The surface covered in this work, on an MmcQ/YjbR family DNA-binding protein from Lactiplantibacillus, consisted mostly of loops and strands rich in aromatic and basic side chains.

Target sequence: MTTTRLTTDGLIKKIMAQTGGYLAFPFNHVGEQAAIVFATIKQRHNHKILAMVYQKDDQVMVDLKLTPAHSESIRTLKGVAPGAHFNQRYWTTITINATAISDQKLTAMIAESAKLTSR

Starting minibinder, 71 residues: MSKKDKKKLLKFIAKLIRFIQKILRKYGKYLSKGEKKFLKSIIKILKKFINQNFTGEEQDDYEDVWIDYDD

Co-folded model of the target and the binder:
């Protein structure tokens, strides 16, 4: 199966189903002007953020935590950039529907982020 | 530096960033463009210090200080 276009909701559901994490919106404060809704998926046992999904410029974006070596190596791929919102040593931002990342690689990266944030 | 001391330092830096962000949010209309730029530059320096001195695991509870609201 080649990469299917994912919606924001589809990606959130995929990550939650794979990891067992829960959806939260800790960065969208009542009464403040936020242009972007940041959907976080958090670990249930320690409440650490394992992924953040959002839409920017009509693109579905995800931030995932990887090892420093993996984060550095993957940034050369199309649609992959240093983490836009978290520590760039660990975090990577992917433009999901414009990336060279396969569905299988994305699944592996979600698992890696869940493992790194399970501690 | 001990794990306890690192944890205290990160908590303190995060409090400083949040405090400066609060000044910009609540009192920004009383500040010049230069004064706002200066405060934002302090936040950038503190975030750089965090990136250089703390692991991603240590920072996990403080992701709120990193969010850029596209101001």

All structures and binding changes here were computed from predicted interfaces, not measured. The starting binder, which could not be placed confidently on the target, was the first template, meaning the best design so far and the basis for the next.

## Design 1: Positions 55, 56, 66 and 67

Thr55Trp, Gly56Trp, Trp66Asn and Ile67Tyr replaced binder residues with no established contacts. Together they were expected to weaken binding. No reliable arrangement emerged to explain why, and they were dropped.

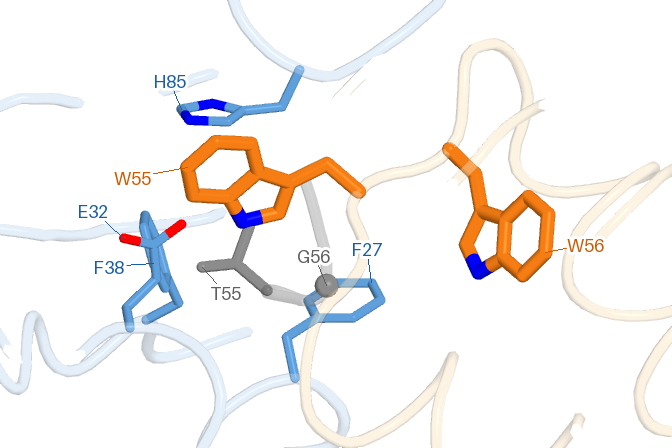
Gly56Trp and Thr55Trp are shown with target Phe27, Phe38 and His85, with old side chains gray, new ones orange and target residues blue. In every panel, a dashed line is a polar contact in that particular model; the description keeps to bonds found in a majority of the models.

## Design 2: Position 67

Ile67Phe changed one loop residue of the still unplaced binder. When introduced alone, it improved predicted binding and gave the new template. Phe67 settled against target Phe27, Phe38, Met52, His85 and Phe86. A flat, nonpolar ring probably filled this largely aromatic pocket better than branched isoleucine.

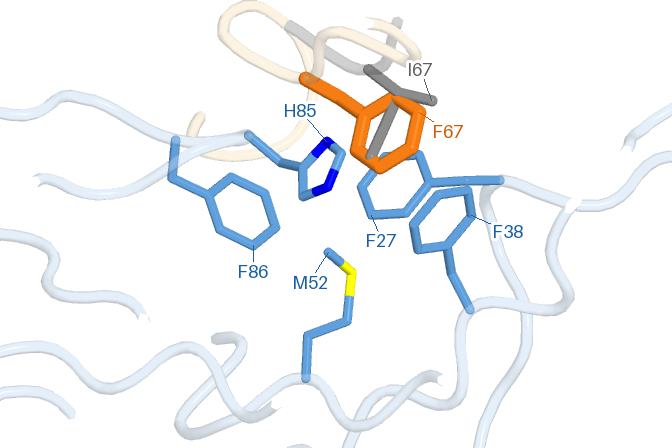
Ile67Phe is shown with target Phe27, Phe38, Met52, His85 and Phe86.

## Design 3: Positions 54 and 59

Phe54Val replaced a loop residue that grazed target Arg89, and Gln59Asp a third-helix residue hydrogen-bonded to target Asn87. In this binder, the pair reduced modelled binding and was not kept. The placement became uncertain, leaving the cause unclear.

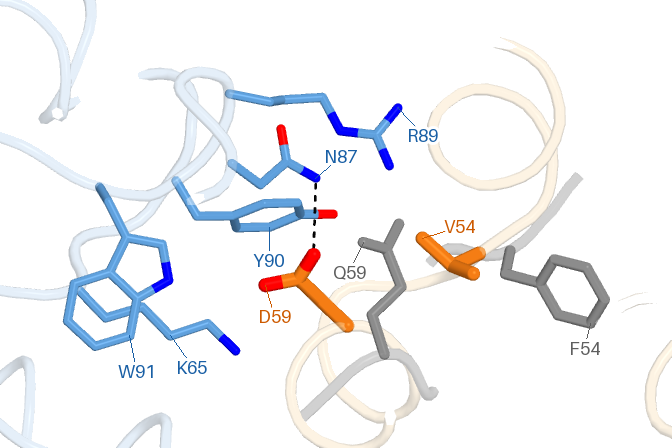
Gln59Asp and Phe54Val appear with target Lys65, Asn87, Arg89 and Tyr90.

## Design 4: Positions 54, 56, 59 and 63

Phe54Val and Gln59Asp returned alongside Gly56Val and Glu63Asn. The loop backbone at Gly56 had hydrogen-bonded to target Lys65 and Tyr90, while Glu63 in the third helix had salt-bridged target Lys65 and touched Phe86 and Trp91. The set was expected to improve binding greatly, and it became the template.

Val54 made backbone hydrogen bonds to target Arg89 and Tyr90, and Val56 added packing against target Tyr90 and Leu116. Asp59 took over the Lys65 salt bridge and hydrogen-bonded to target Asn87 and Trp91. Asn63 retained only Phe86, and binder Asp68 lost a backbone bond to target His85.

The contrast with design 3 showed that the gain needed Val56, Asn63 or both. Removing the acid at 63 may have freed Lys65 for Asp59, while valine may have steadied the loop.

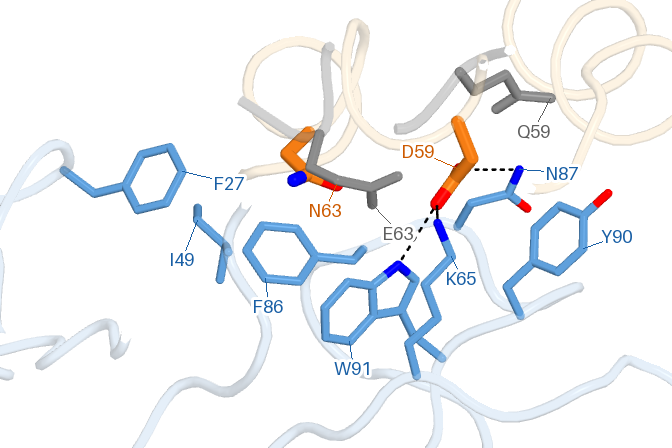
Glu63Asn and Gln59Asp appear with target Lys65, Phe86, Asn87 and Trp91.

## Design 5: Positions 25, 55, 57 and 63

Arg25His, Thr55Val, Glu57Gln and Asn63Leu came together. Arg25, in the first helix, had no lasting partner, Thr55 brushed target Tyr90, and Glu57 and Asn63 rested on target Arg119 and Phe86 respectively. When introduced, the substitutions severely impaired predicted binding. No dependable complex remained, and no single change could be blamed.

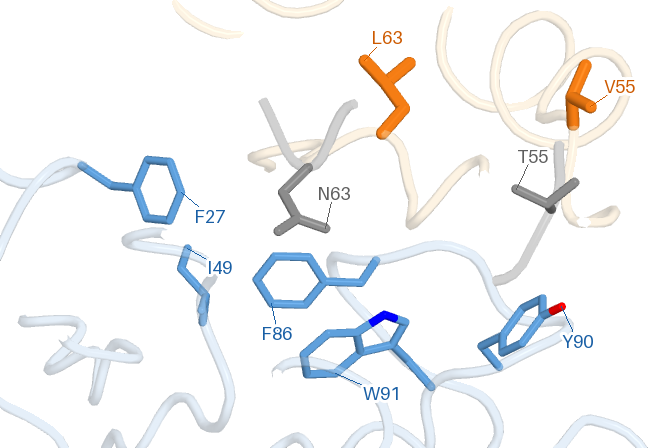
Asn63Leu and Thr55Val are drawn with target Phe86, Tyr90 and Trp91.

## Design 6: Position 57

Glu57Lys reversed the charge of the third-helix residue lying against target Arg119. In this binder, it sharply reduced computed binding. The binder lost its defined position, plausibly because lysine was repelled by the arginine that glutamate had complemented.

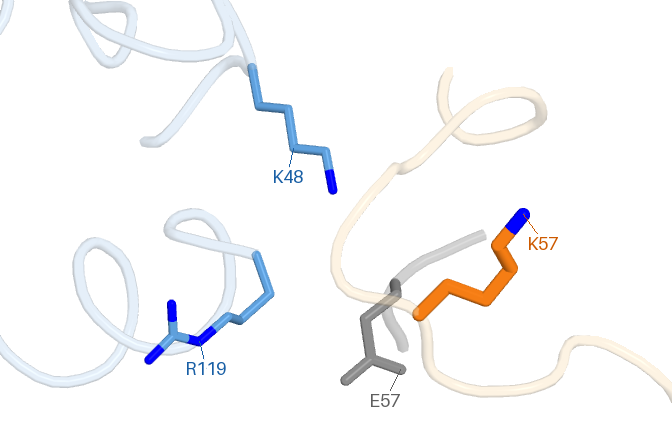
Glu57Lys is overlaid on the earlier pose with target Lys48 and Arg119.

## Design 7: Positions 67 and 69

Phe67Met replaced the pocket ring, and Tyr69Ser a loop residue that leaned on target Phe27 and hydrogen-bonded to its backbone. The pair was expected to leave binding about as it was, so the template stood. Met67 reached the same pocket residues, though without Phe67's backbone bond to target His85, and Ser69 found no steady partner. Flexible, nonpolar methionine apparently could stand in for the ring, and Tyr69 seemed dispensable.

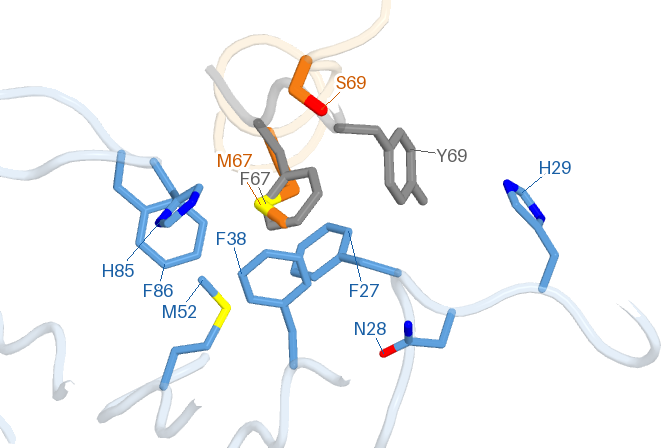
Phe67Met and Tyr69Ser appear with target Phe27, Phe38, Met52 and His85.

## Design 8: Position 60

Asp60Glu lengthened a third-helix acid that bridged target Lys48 and Lys65. When introduced, it greatly impaired predicted binding. Glu60 still touched Lys48 but formed a salt bridge only with Lys65. The extra methylene probably carried the carboxylate past the point where it could serve both lysines.

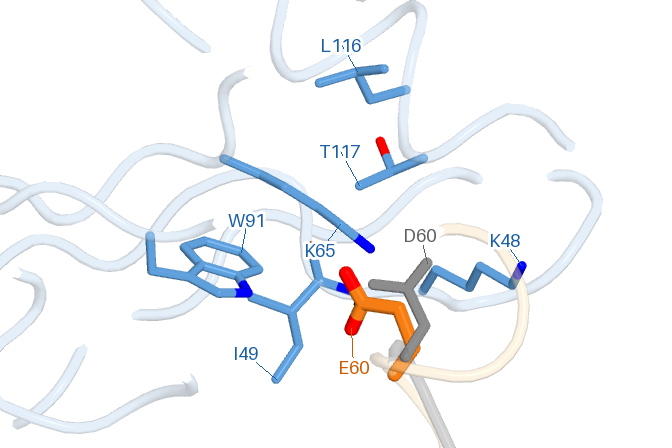
Asp60Glu is shown with target Lys48, Lys65 and Trp91.

## Design 9: Position 60 again

Asp60Ile put a branched hydrocarbon in place of the same lysine-bridging acid. In this binder, it reduced modelled binding steeply. No trustworthy placement survived. With design 8, this suggested that the site needed both negative charge and short reach.

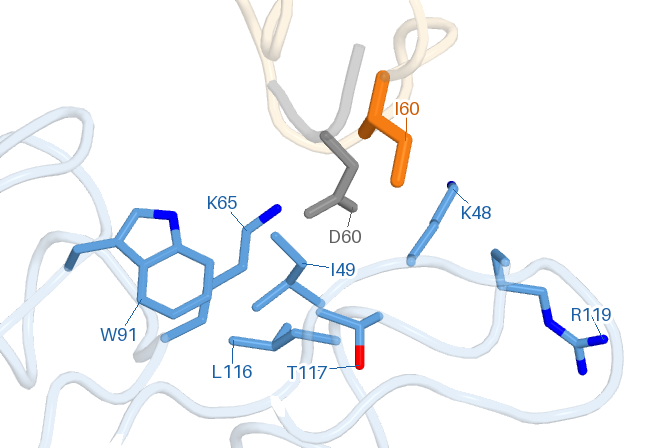
Asp60Ile is overlaid on the earlier pose with target Lys48 and Lys65.

## Design 10: Position 71

Asp71Phe changed the binder's last residue, which only skimmed target Lys56 and His85. It was expected to leave binding essentially unchanged and was not adopted. Phe71 made no persistent contact, suggesting that the chain end contributed little.

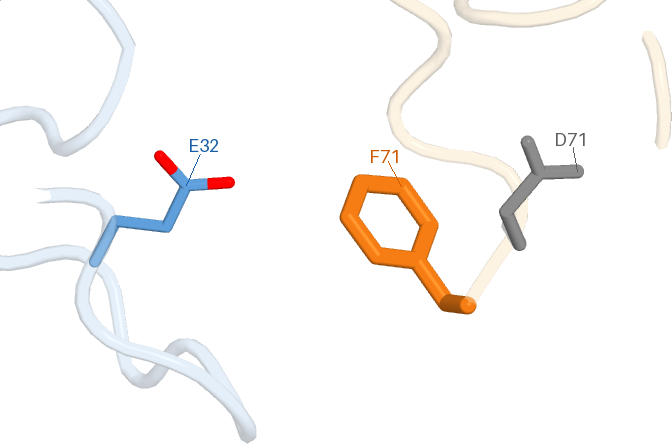
Asp71Phe appears with target Glu32, the old binder overlaid on the new pose.

## Design 11: Positions 54, 60, 67 and 68

Val54Gly, Asp60Pro, Phe67His and Asp68Tyr altered residues that met, respectively, the target's Arg89 and Tyr90, its lysine pair, its pocket and, faintly, His85. When introduced, they badly impaired predicted binding. The complex became uncertain. Losing Asp60 was a likely contributor, given designs 8 and 9, and proline may also have distorted the helix.

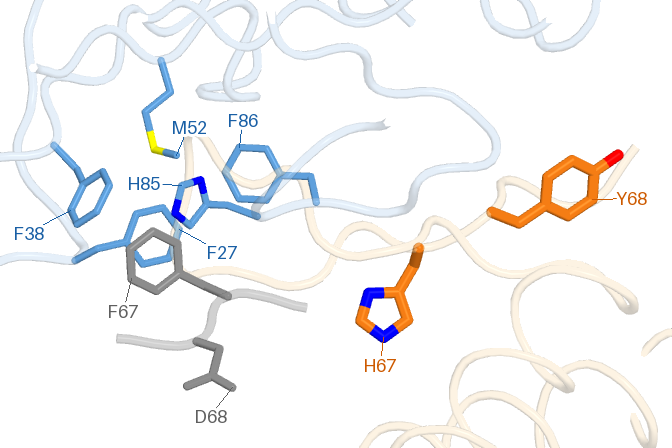
Phe67His and Asp68Tyr are overlaid on the earlier pose with target Phe27, His85 and Phe86.

## Design 12: Positions 59 and 67

Asp59Arg replaced an acid paired with target Lys65, and Phe67Val shrank the pocket residue. In this binder, the two reduced computed binding markedly. No firm placement was found. Charge repulsion and an underfilled pocket were both plausible, but could not be separated.

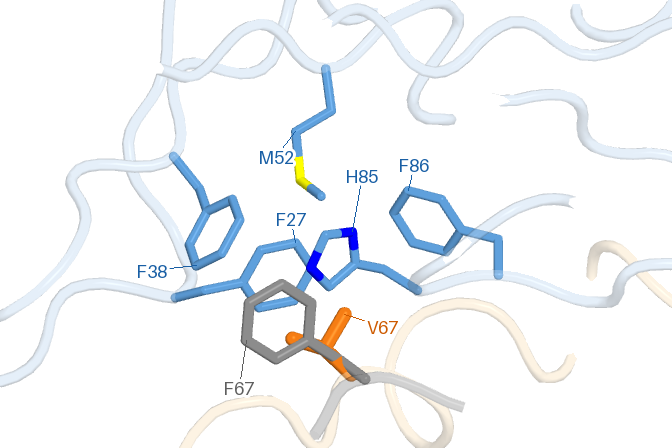
Phe67Val is drawn with target Phe27, Phe38, Met52 and Phe86.

## Design 13: Positions 59, 63, 67 and 71

Asp59Ser, Asn63Phe, Phe67Ile and Asp71Arg changed the partners of target Lys65, Phe86 and the pocket, along with the lightly engaged chain end. They were expected to weaken binding greatly. The binder no longer docked convincingly, perhaps because serine could not form the salt bridge and isoleucine undid the gain of design 2.

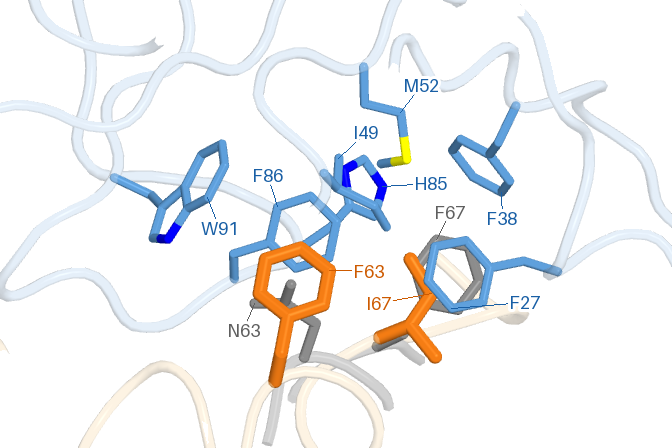
Phe67Ile and Asn63Phe appear with target Phe27, Phe38, Phe86 and Trp91.

## Design 14: Positions 57, 59, 66 and 69

Glu57Tyr and Asp59Lys removed acids facing target Arg119 and Lys65, Trp66His replaced a ring lying on target Phe86 and Asn87, and Tyr69His one on target Phe27. When introduced, they strongly impaired predicted binding. No contacts could be assigned, but losing negative charge beside a basic surface was a likely cause.

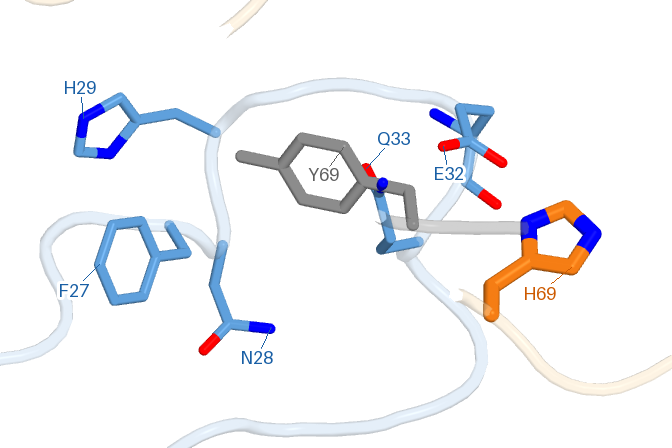
Tyr69His is shown with target Phe27, Asn28 and His29.

## Design 15: Position 71 again

Asp71Tyr revisited the terminal residue that brushed target Lys56 and His85. In this binder, it did not appreciably alter modelled binding, and design 4 remained the template. Tyr71 gained a backbone hydrogen bond to Lys56 and lay against His85, but such contacts may have counted for little on a mobile tail.

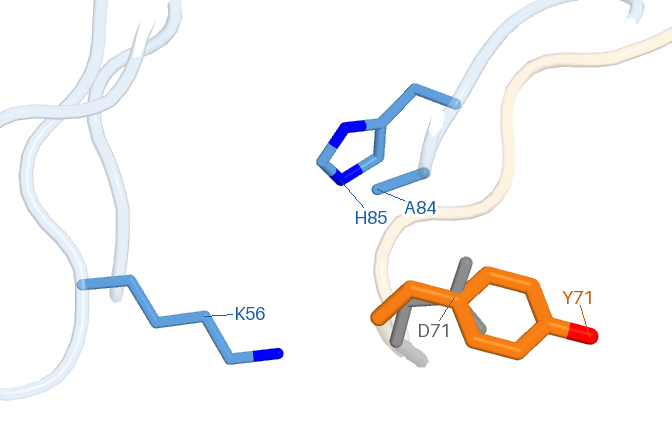
Asp71Tyr is drawn with target Lys56, Ala84 and His85.

## Design 16: Positions 51 and 66

Asn51Ser shortened a second-helix residue that touched and hydrogen-bonded to target Asn87 and Arg89. Trp66Phe trimmed the third-helix ring on target Phe86 and Asn87. The pair was expected to improve binding and was carried into the template.

Ser51 kept the hydrogen bonds while shedding the packing, and Phe66 kept tryptophan's partners. Smaller side chains may have fitted more easily around Asn87, but the contacts did not explain the gain, and neither substitution was tested alone.

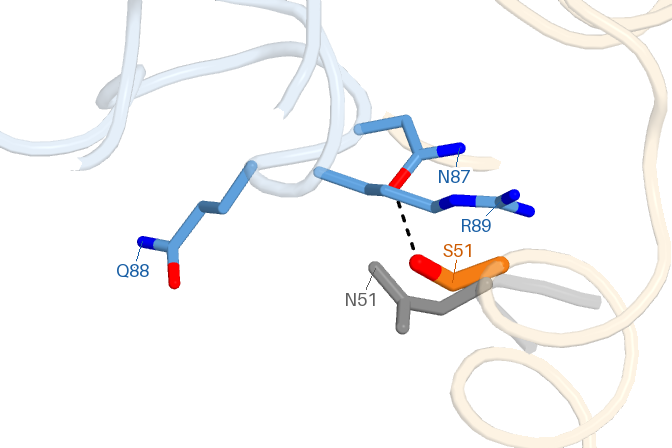
Asn51Ser is shown with target Asn87, Gln88 and Arg89.

## Design 17: Position 52

Gln52Glu added a charge to a second-helix residue with a backbone hydrogen bond to target Arg89. When introduced, it had no clear effect on predicted binding and was not retained. The bond persisted and no salt bridge formed, consistent with a contact indifferent to the side chain.

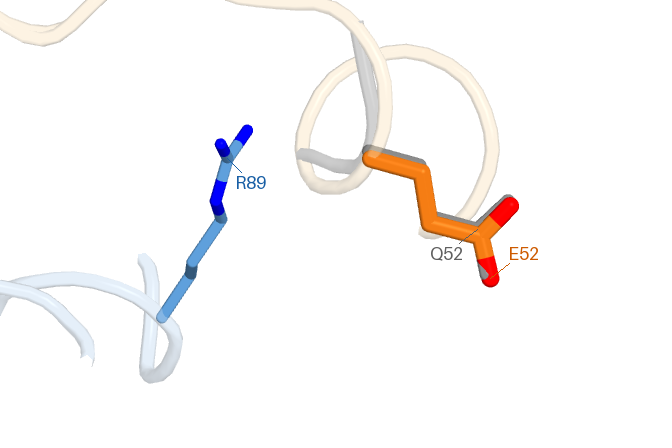
Gln52Glu appears with target Arg89.

## Design 18: Positions 56 and 67

Val56Tyr enlarged the loop residue resting on target Tyr90 and Leu116, while Phe67Met again replaced the pocket ring. In this binder, they reduced computed binding. Met67 preserved the ring's contacts, whereas Tyr56 kept its packing but lost the backbone bond to Tyr90. Because methionine had been tolerated in design 7, the bulky tyrosine seemed the likelier cause.

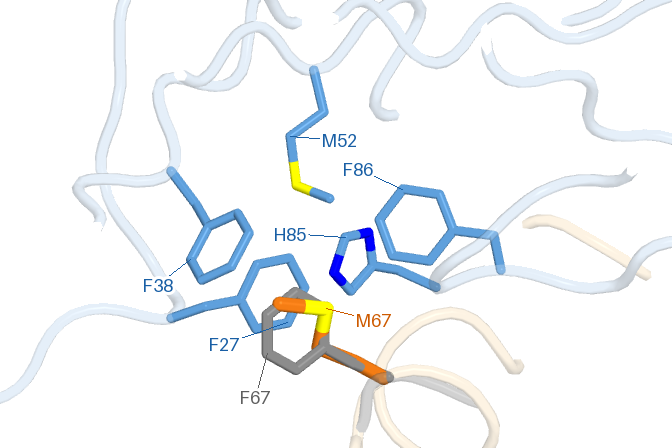
Phe67Met is shown with target Phe27, Phe38, Met52, His85 and Phe86.

## Design 19: Positions 59, 66, 67 and 68

Asp59Ala, Phe66Leu, Phe67Tyr and Asp68Pro replaced residues that, in turn, paired with target Lys65, covered Phe86 and Asn87, filled the pocket and made a backbone bond to His85. They were expected to weaken binding severely. No credible placement remained. The missing acid, a hydroxyl in the nonpolar pocket or proline's rigid backbone could each have contributed.

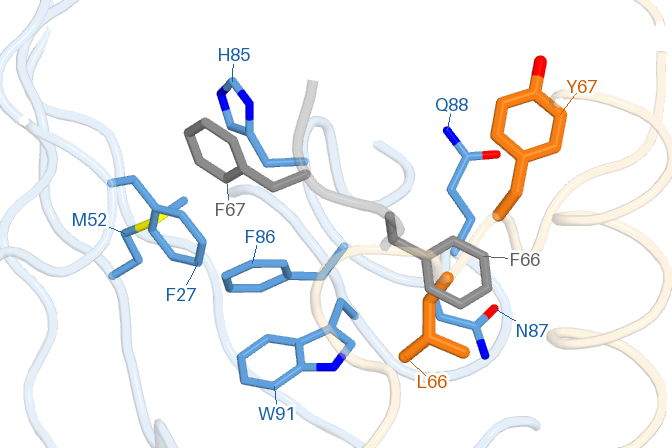
Phe67Tyr and Phe66Leu are overlaid on the earlier pose with target Phe27, His85, Phe86 and Asn87.

## The resulting binder

Design 16 was best overall, with a confidently modelled interface and far better predicted binding than the start. It carried Asn51Ser, Phe54Val, Gly56Val, Gln59Asp, Glu63Asn, Trp66Phe and Ile67Phe.

Final sequence: MSKKDKKKLLKFIAKLIRFIQKILRKYGKYLSKGEKKFLKSIIKILKKFISQNVTVEEDDDYNDVFFDYDD

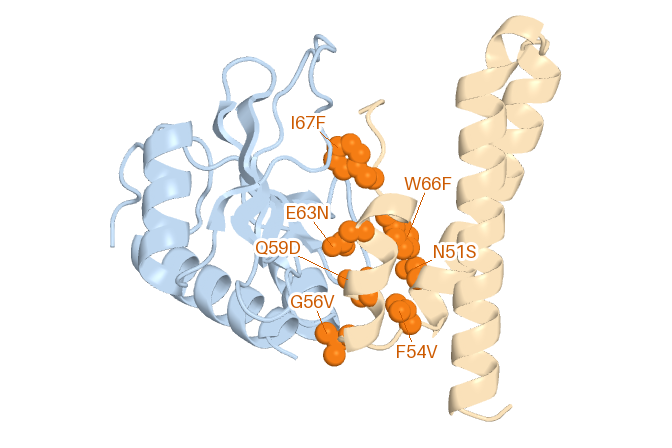
The final complex shows the target pale blue, the binder pale orange and the substituted side chains as orange spheres.

The predictions favored a nonpolar anchor beside well-placed acids. The anchor was binder Phe67, in the pocket of target Phe27, Phe38, Met52, His85 and Phe86, with methionine a possible alternative. The acids were Asp60 between target Lys48 and Lys65, Asp59 at target Lys65 and Glu57 at target Arg119. Asp59 was favored in company with Val56 and a neutral Asn63. Compact Ser51, Val54 and Val56 supplied hydrogen bonds along the target loop from Asn87 to Tyr90, and Phe66 covered target Phe86.

The predictions argued against isoleucine at binder position 67, a positive charge at 57, and lengthening or neutralizing Asp60. Less directly, they disfavored losing Asp59 or adding a bulky ring at 56. Positions 52, 69 and 71 appeared tolerant, but offered no predicted gain.